# Redesigning a minibinder against ribosomal protein S25e

Our target was S25e, a protein of the small, 30S ribosomal subunit, from Thermoprotei archaea.

Here is the target sequence, which may represent just one domain: MVRNKPGKKESSGASRVSIASQIDLTLELIKRFERDLKRGAFNILTPYTLAQAYNIRISVAKKLLREAANRKLLVLYSGGRTPIYIKA

And here is the 67-residue starting binder: SFTLDDAIRILRDLASSGSKDAALMRKPVVRAKAAIDAGGGSPDRQEEAAELLHNARTIIDYIEKNQ

The predicted pose of the binder on its target:
């Protein structure tokens, strides 16, 4: 029997946020994103970047980016349906 | 063999990856543009592809200016 998984038992990305966060913007998701930003987890951000990282809907990812920009954590670099954000 | 759907998939991947290497992105972007220019797919798919192409080019330009 393997005593310890040999560093291979990872949580899937989908299990890192609640189901409520997957379908709508929550304070839990915002706080998680703030922590990840502080840790340097992201560079150039689009809604696809966040949808992949947190397994959330594109609409939720867009709301999260807008909220982070409102909180001065991000700056809109390029607008449009697929906006690009960078760290403030 | 390289379709509009292939182009969209590649462009979405570039948008999600946060790549820091513009040189690695250029060839996929050129290939995606060629598939877009060849036509095909619905108007909605063409519009999505065009938006994603613009997004990928903007990301490349940002990386190059900030390297």
């Amino acid at each position: 029997m393997v005593r310890n998984k040999p560093g291979k038992k990872e949580s899937s990305g989908a299990s890192r946020v609640s189901i409520a966060s997957q379908i709508d913007l929550t304070l839990e998701l915002i706080k998680r994103f703030e922590r990840d930003l502080k840790r340097g987890a992201f560079n150039i951000l689009t809604p696809y970047t966040l949808a992949q990282a947190y397994n959330i809907r594109i609409s939720v990812a867009k709301k999260l980016l807008r909220e982070a920009a409102n909180r001065k954590l991000l700056v809109l670099y390029s607008g449009g349906r697929t906006p690009i954000y960078i760290k403030a | 063999s390289f379709t509009l759907d292939d182009a969209i998939r590649i462009l979405r991947d570039l948008a999600s990856s946060g790549s820091k290497d513009a040189a690695l992105m250029r060839k996929p972007v050129v290939r995606a543009k060629a598939a877009i220019d060849a036509g095909g797919g619905s108007p909605d798919r063409q519009e999505e592809a065009a938006e994603l192409l613009h997004n990928a080019r903007t990301i490349i330009d940002y990386i190059e200016k900030n390297q």

The site on the target combined a loop around I44 and T46, a helical stretch carrying Y48, T49 and Q52, strand residues Y77, S78, I84 and I86, and another loop bearing R81 and T82. Initially, the binder's first helix lay against the helical stretch, while its third helix ran across the loops and strands.

All the structures and binding changes here came from computational prediction rather than measurement. Each variant was built on the best design so far and compared with it, and the mutations were always in the binder.

## I63V

With I63V, the binder was predicted to hold the target about as firmly. Isoleucine 63, on the third helix, had rested against target I44, and the shorter valine made no lasting contact. Small gains elsewhere, including a hydrogen bond from binder H54 to target S78, may have compensated. The starting design remained our reference.

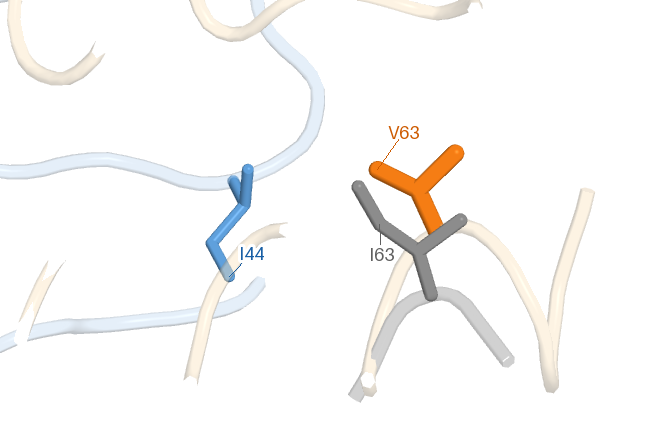
Binder mutation I63V beside target I44, with the old side chain in gray, the new one in orange and target residues in blue. Throughout, dashed lines are the polar contacts of just the one model drawn; a bond that most other predictions lack is treated as absent in the text.

## I59Q

With I59Q in place, the binder appeared to fall far short of the starting design in predicted binding. Isoleucine 59, a turn earlier on that helix, had nestled against target I44 and I84. With glutamine, the model could not place the binder reliably. A polar amide was presumably a poor partner for those hydrocarbon side chains.

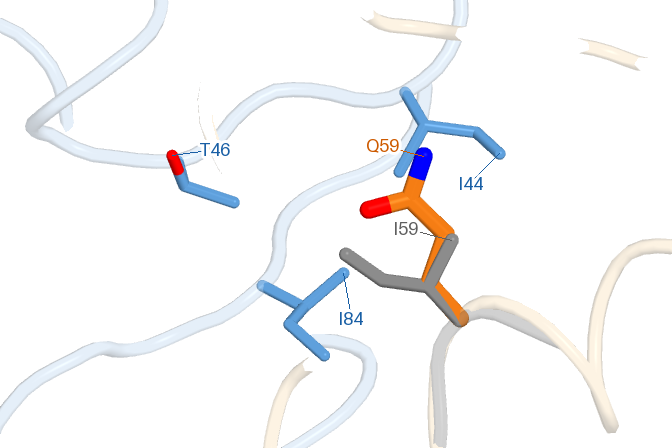
I59Q laid onto the earlier design's pose, with target I44, T46 and I84.

## S19M and N55D

The S19M and N55D variant was predicted to bind much less strongly. Binder S19, in a loop, had only grazed target I44. But N55, on the third helix, had hydrogen-bonded to the backbone of target T82 and touched T82 and I84. No dependable pose emerged. Aspartate lacks asparagine's hydrogen-bond donor, which might have mattered, though methionine could also have been responsible.

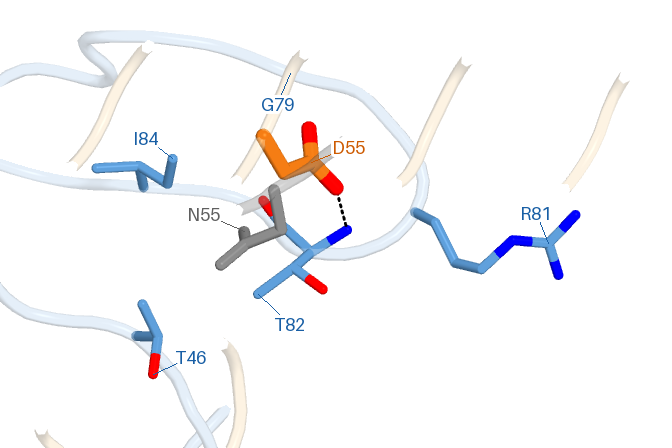
N55D among target T46, G79, R81, T82 and I84.

## G18F and E51H

With G18F and E51H, the modelled binder held the target less firmly. Binder G18, also in the loop, had hardly reached target I44, whereas third-helix E51 had hydrogen-bonded to target T82 and the backbone of R81 and T82. The variant's position was uncertain. Histidine may have failed to reproduce those bonds, or phenylalanine may have strained a loop that relied on glycine's flexibility.

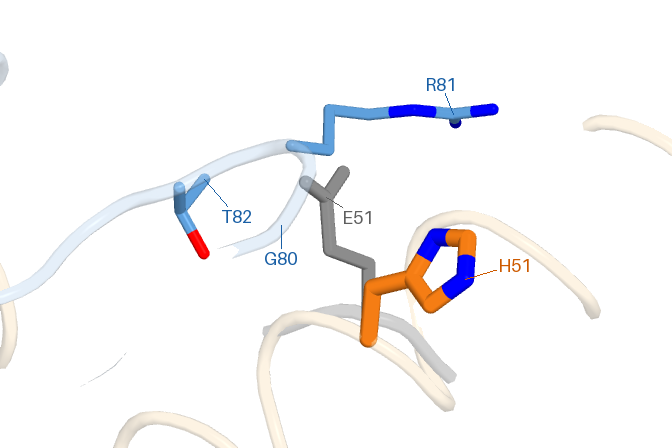
E51H near target G80, R81 and T82.

## H54R

With H54R in place, the binder appeared to outbind the starting design in the prediction. Histidine 54, on the third helix, had just brushed target S78, and arginine made no persistent contact at this stage, so the contacts did not explain the gain. This became the best design so far.

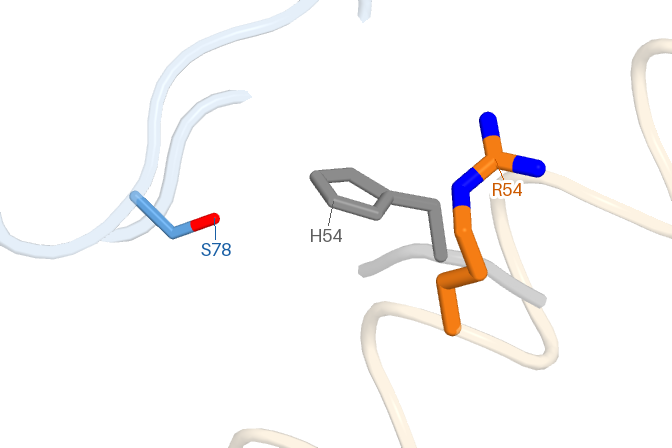
H54R beside target S78.

## A15R and L52F

The A15R and L52F variant was expected to bind far less strongly. Binder A15, on the first helix, had sat against target Y48, with backbone hydrogen bonds to T46 and T49. Binder L52, on the third helix, had only skimmed Y48. No convincing arrangement survived. Both replacements added bulk near the same tyrosine, so crowding by either was plausible.

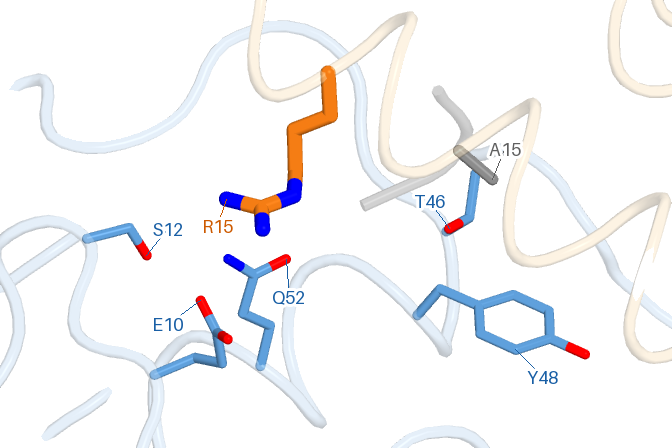
A15R laid onto the earlier design's pose, with target residues including T46, Y48 and Q52.

## E51N and Y62F

With E51N and Y62F, the binder's predicted hold was much weaker. Binder E51 had been bonding to the backbone of target R81 and T82, while Y62, near the end of the third helix, lay across target I44, Y77 and I86. The model settled on no clear pose. Position 51 lost reach and charge, and position 62 lost a hydroxyl, but we could not separate their effects.

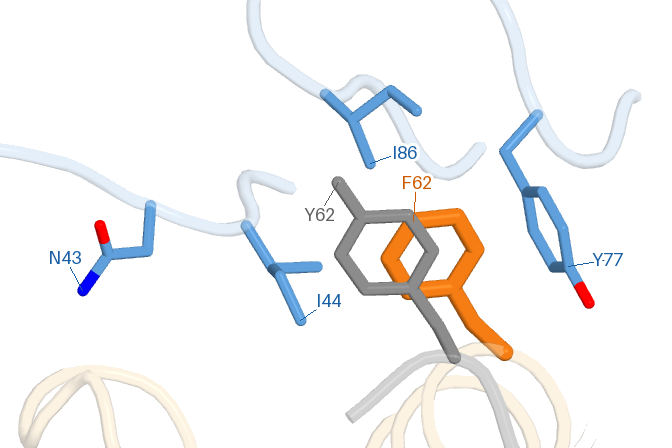
Y62F with target N43, I44, Y77 and I86.

## E47K and N55E

With E47K and N55E in place, the modelled binder appeared to outbind the best design so far. Binder E47, early in the third helix, had lost its original salt bridge to target R81 by this stage. Lysine now lay against that arginine, despite their like charges. Binder N55 had bonded to the backbone of target T82 and touched I84. The longer glutamate hydrogen-bonded to target T46 and T82, and also pressed against Y48 and I84.

The whole binder shifted, too. Its first-helix residues R12 and A15 left target Y48, and A15 lost its bond to T46, while D21, on the second helix, formed hydrogen bonds with target N43. A carboxylate suits threonine hydroxyls, making E55 an appealing explanation, but neither mutation was tested alone. Both were carried forward.

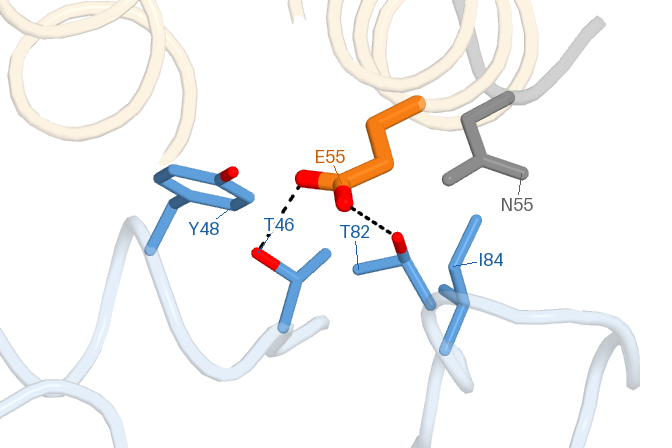
N55E among target T46, Y48, T82 and I84.

## L52V

The L52V variant probably bound more strongly, according to the model. In the shifted pose, leucine 52 had leaned on target Y48, and valine kept that contact. Binder E51 gained a hydrogen bond to Y48 as binder E48 lost one, and binder P28 met target Q52. The smaller side chain may have let its neighbors settle more comfortably around the tyrosine. This became the best design so far.

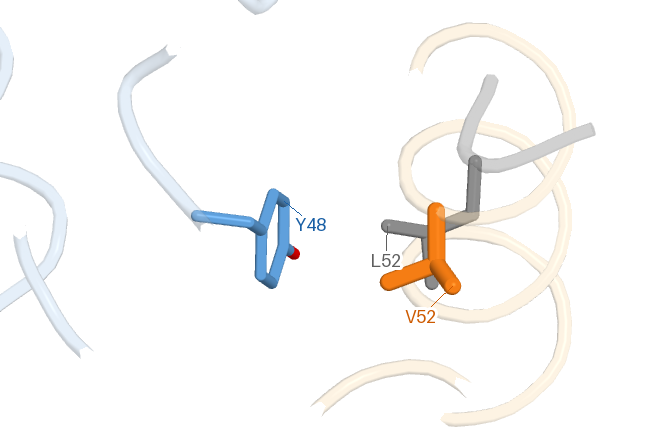
L52V beside target Y48.

## E55Y

With E55Y, the binder was predicted to hold the target far less firmly. Binder E55 had hydrogen-bonded to target T46, T82 and the backbone of Y48, while also touching I84. Tyrosine left the binder without a reliable placement. Its large ring probably could neither fit that space nor replace the carboxylate's bonds.

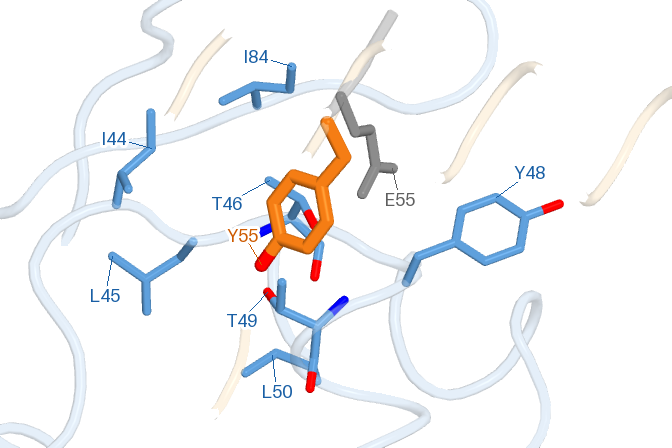
E55Y laid onto the earlier design's pose, with target residues including T46, Y48, T49 and I84.

## K47P

With K47P in place, predicted binding fell well below that of the best design so far. Binder K47 had lain alongside target R81, and the proline variant had no trustworthy pose. Proline lacks both a long side chain and a backbone amide hydrogen, so it may have removed the contact and disturbed the helix.

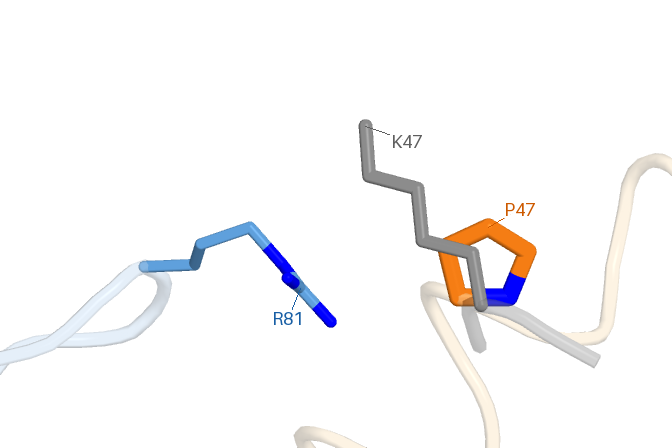
K47P laid onto the earlier design's pose, with target R81.

## L24F and E51Q

The L24F and E51Q variant was expected to bind much more weakly. Binder L24, on the second helix, had fitted against target F42, T49 and A53. Binder E51 had made a salt bridge with target R81 and a hydrogen bond to Y48. The model could no longer dock the binder with confidence. Phenylalanine may have overfilled its space, or neutral glutamine may have cost an important charge pair.

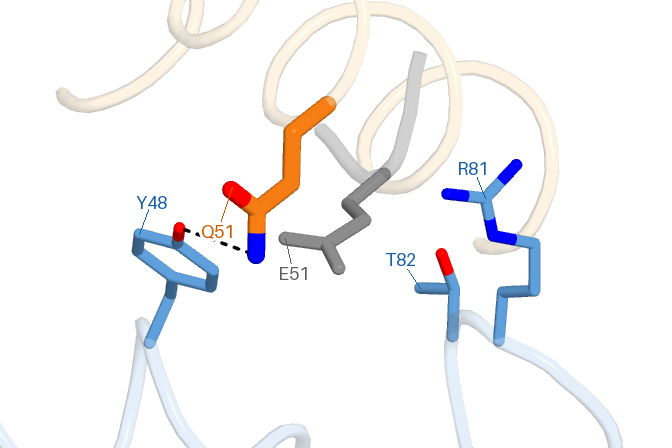
E51Q with target Y48, R81 and T82.

## I59N

With I59N, the computed hold on the target was far weaker. Binder I59 now rested on target I44 and T46, and asparagine yielded no well-defined complex. Remember that glutamine had fared similarly. Amides of different lengths had now been tried in different poses, suggesting that this position needed hydrophobic character.

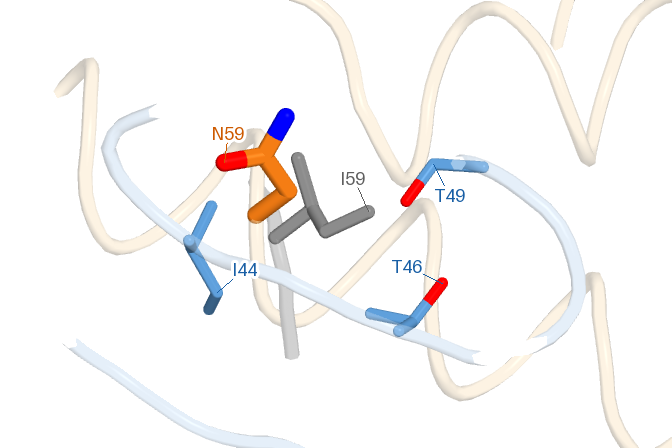
I59N laid onto the earlier design's pose, with target I44, T46 and T49.

## K47I

With K47I in place, the binder appeared to badly underperform the best design so far in the model. Lysine's contact with target R81 gave way to an uncertain pose. Isoleucine does not block backbone hydrogen bonding as proline does, so the common problem may have been losing a long, flexible, charged side chain, something both lysine and the original glutamate supplied.

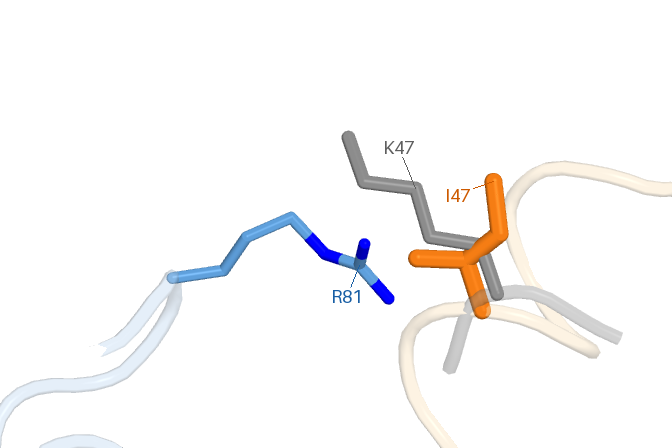
K47I laid onto the earlier design's pose, with target R81.

## T58I

The T58I variant was predicted to bind far less strongly. Threonine 58, on the third helix, had sat against target Y77 and I84. You might expect isoleucine to suit such neighbors, yet no credible pose was found. Perhaps the space was too tight or the hydroxyl mattered, although the contacts established neither.

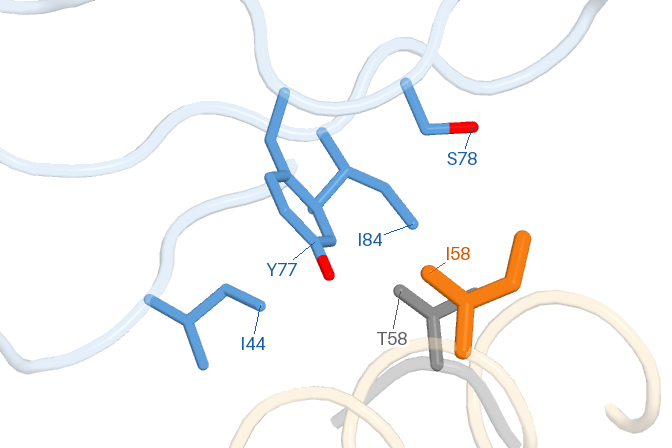
T58I with target I44, Y77, S78 and I84.

## D21S

With D21S, the modelled binder held the target much less firmly. Binder D21 had hydrogen-bonded to both the side chain and backbone of target N43, and touched I44. Serine bonded to the backbone of I44 instead. Farther away, binder P28 and R31 lost target Q52, and binder E51 lost its bond to Y48. That spread of losses suggested aspartate had helped position the whole second helix.

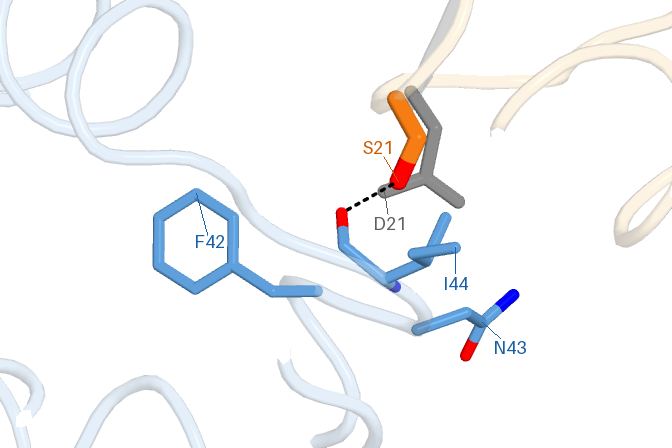
D21S beside target F42, N43 and I44.

## R54Y and E55H

With R54Y and E55H in place, the binder appeared to trail the best design so far by a wide margin in predicted binding. By now, binder R54 was hydrogen-bonding to target S78 and T82 and to the backbone of S78, G79 and T82. Next door, E55 linked target T46, Y48 and T82. The variant could not be placed with any certainty. Rings probably reproduced this network poorly, though we could not apportion the loss.

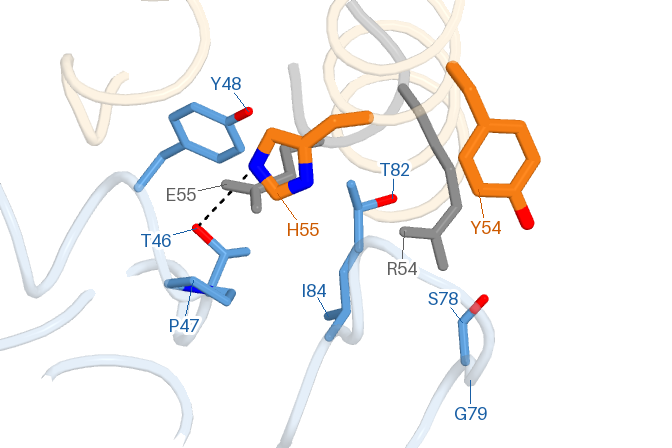
R54Y and E55H with target residues including T46, Y48, S78, G79 and T82.

## What this target wants from a binder

The best design overall carried E47K, L52V, H54R and N55E. It was predicted to bind far better than the starting design, through a confidently modelled interface made by its second and third helices.

Here is its sequence: SFTLDDAIRILRDLASSGSKDAALMRKPVVRAKAAIDAGGGSPDRQKEAAEVLREARTIIDYIEKNQ

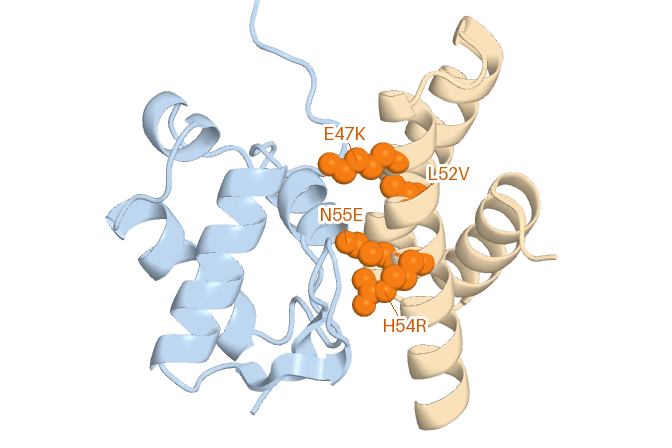
The final complex, with the target in pale blue, the binder in pale orange and the side chains that differ from the start as orange spheres.

So what did the predictions favor? At the center, they favored long, charged binder side chains: E55 reaching target T46 and T82, R54 bonding to the target's S78 to T82 segment, and E51 pairing with target R81 and Y48. Position 51 was only ever changed alongside another, so its case was less direct.

Beside that network, they favored hydrophobic I59 against target I44 and T46, modestly sized T58 against target Y77 and I84, and compact V52 against target Y48. Binder Y62 covered target I44, Y77 and I86, while position 63 tolerated valine in the starting pose. On the second helix, they favored D21 at target N43, with L24 filling the surface by target F42, T49 and A53.

The predictions argued against amides at binder position 59, tyrosine at 55, isoleucine at 58, serine at 21, and proline or isoleucine at 47. Every variant that introduced an aromatic ring also fared worse, although most carried a second mutation. Overall, the modelled target preferred flexible hydrogen-bonding side chains flanked by closely fitted packing, with little apparent room for extra bulk.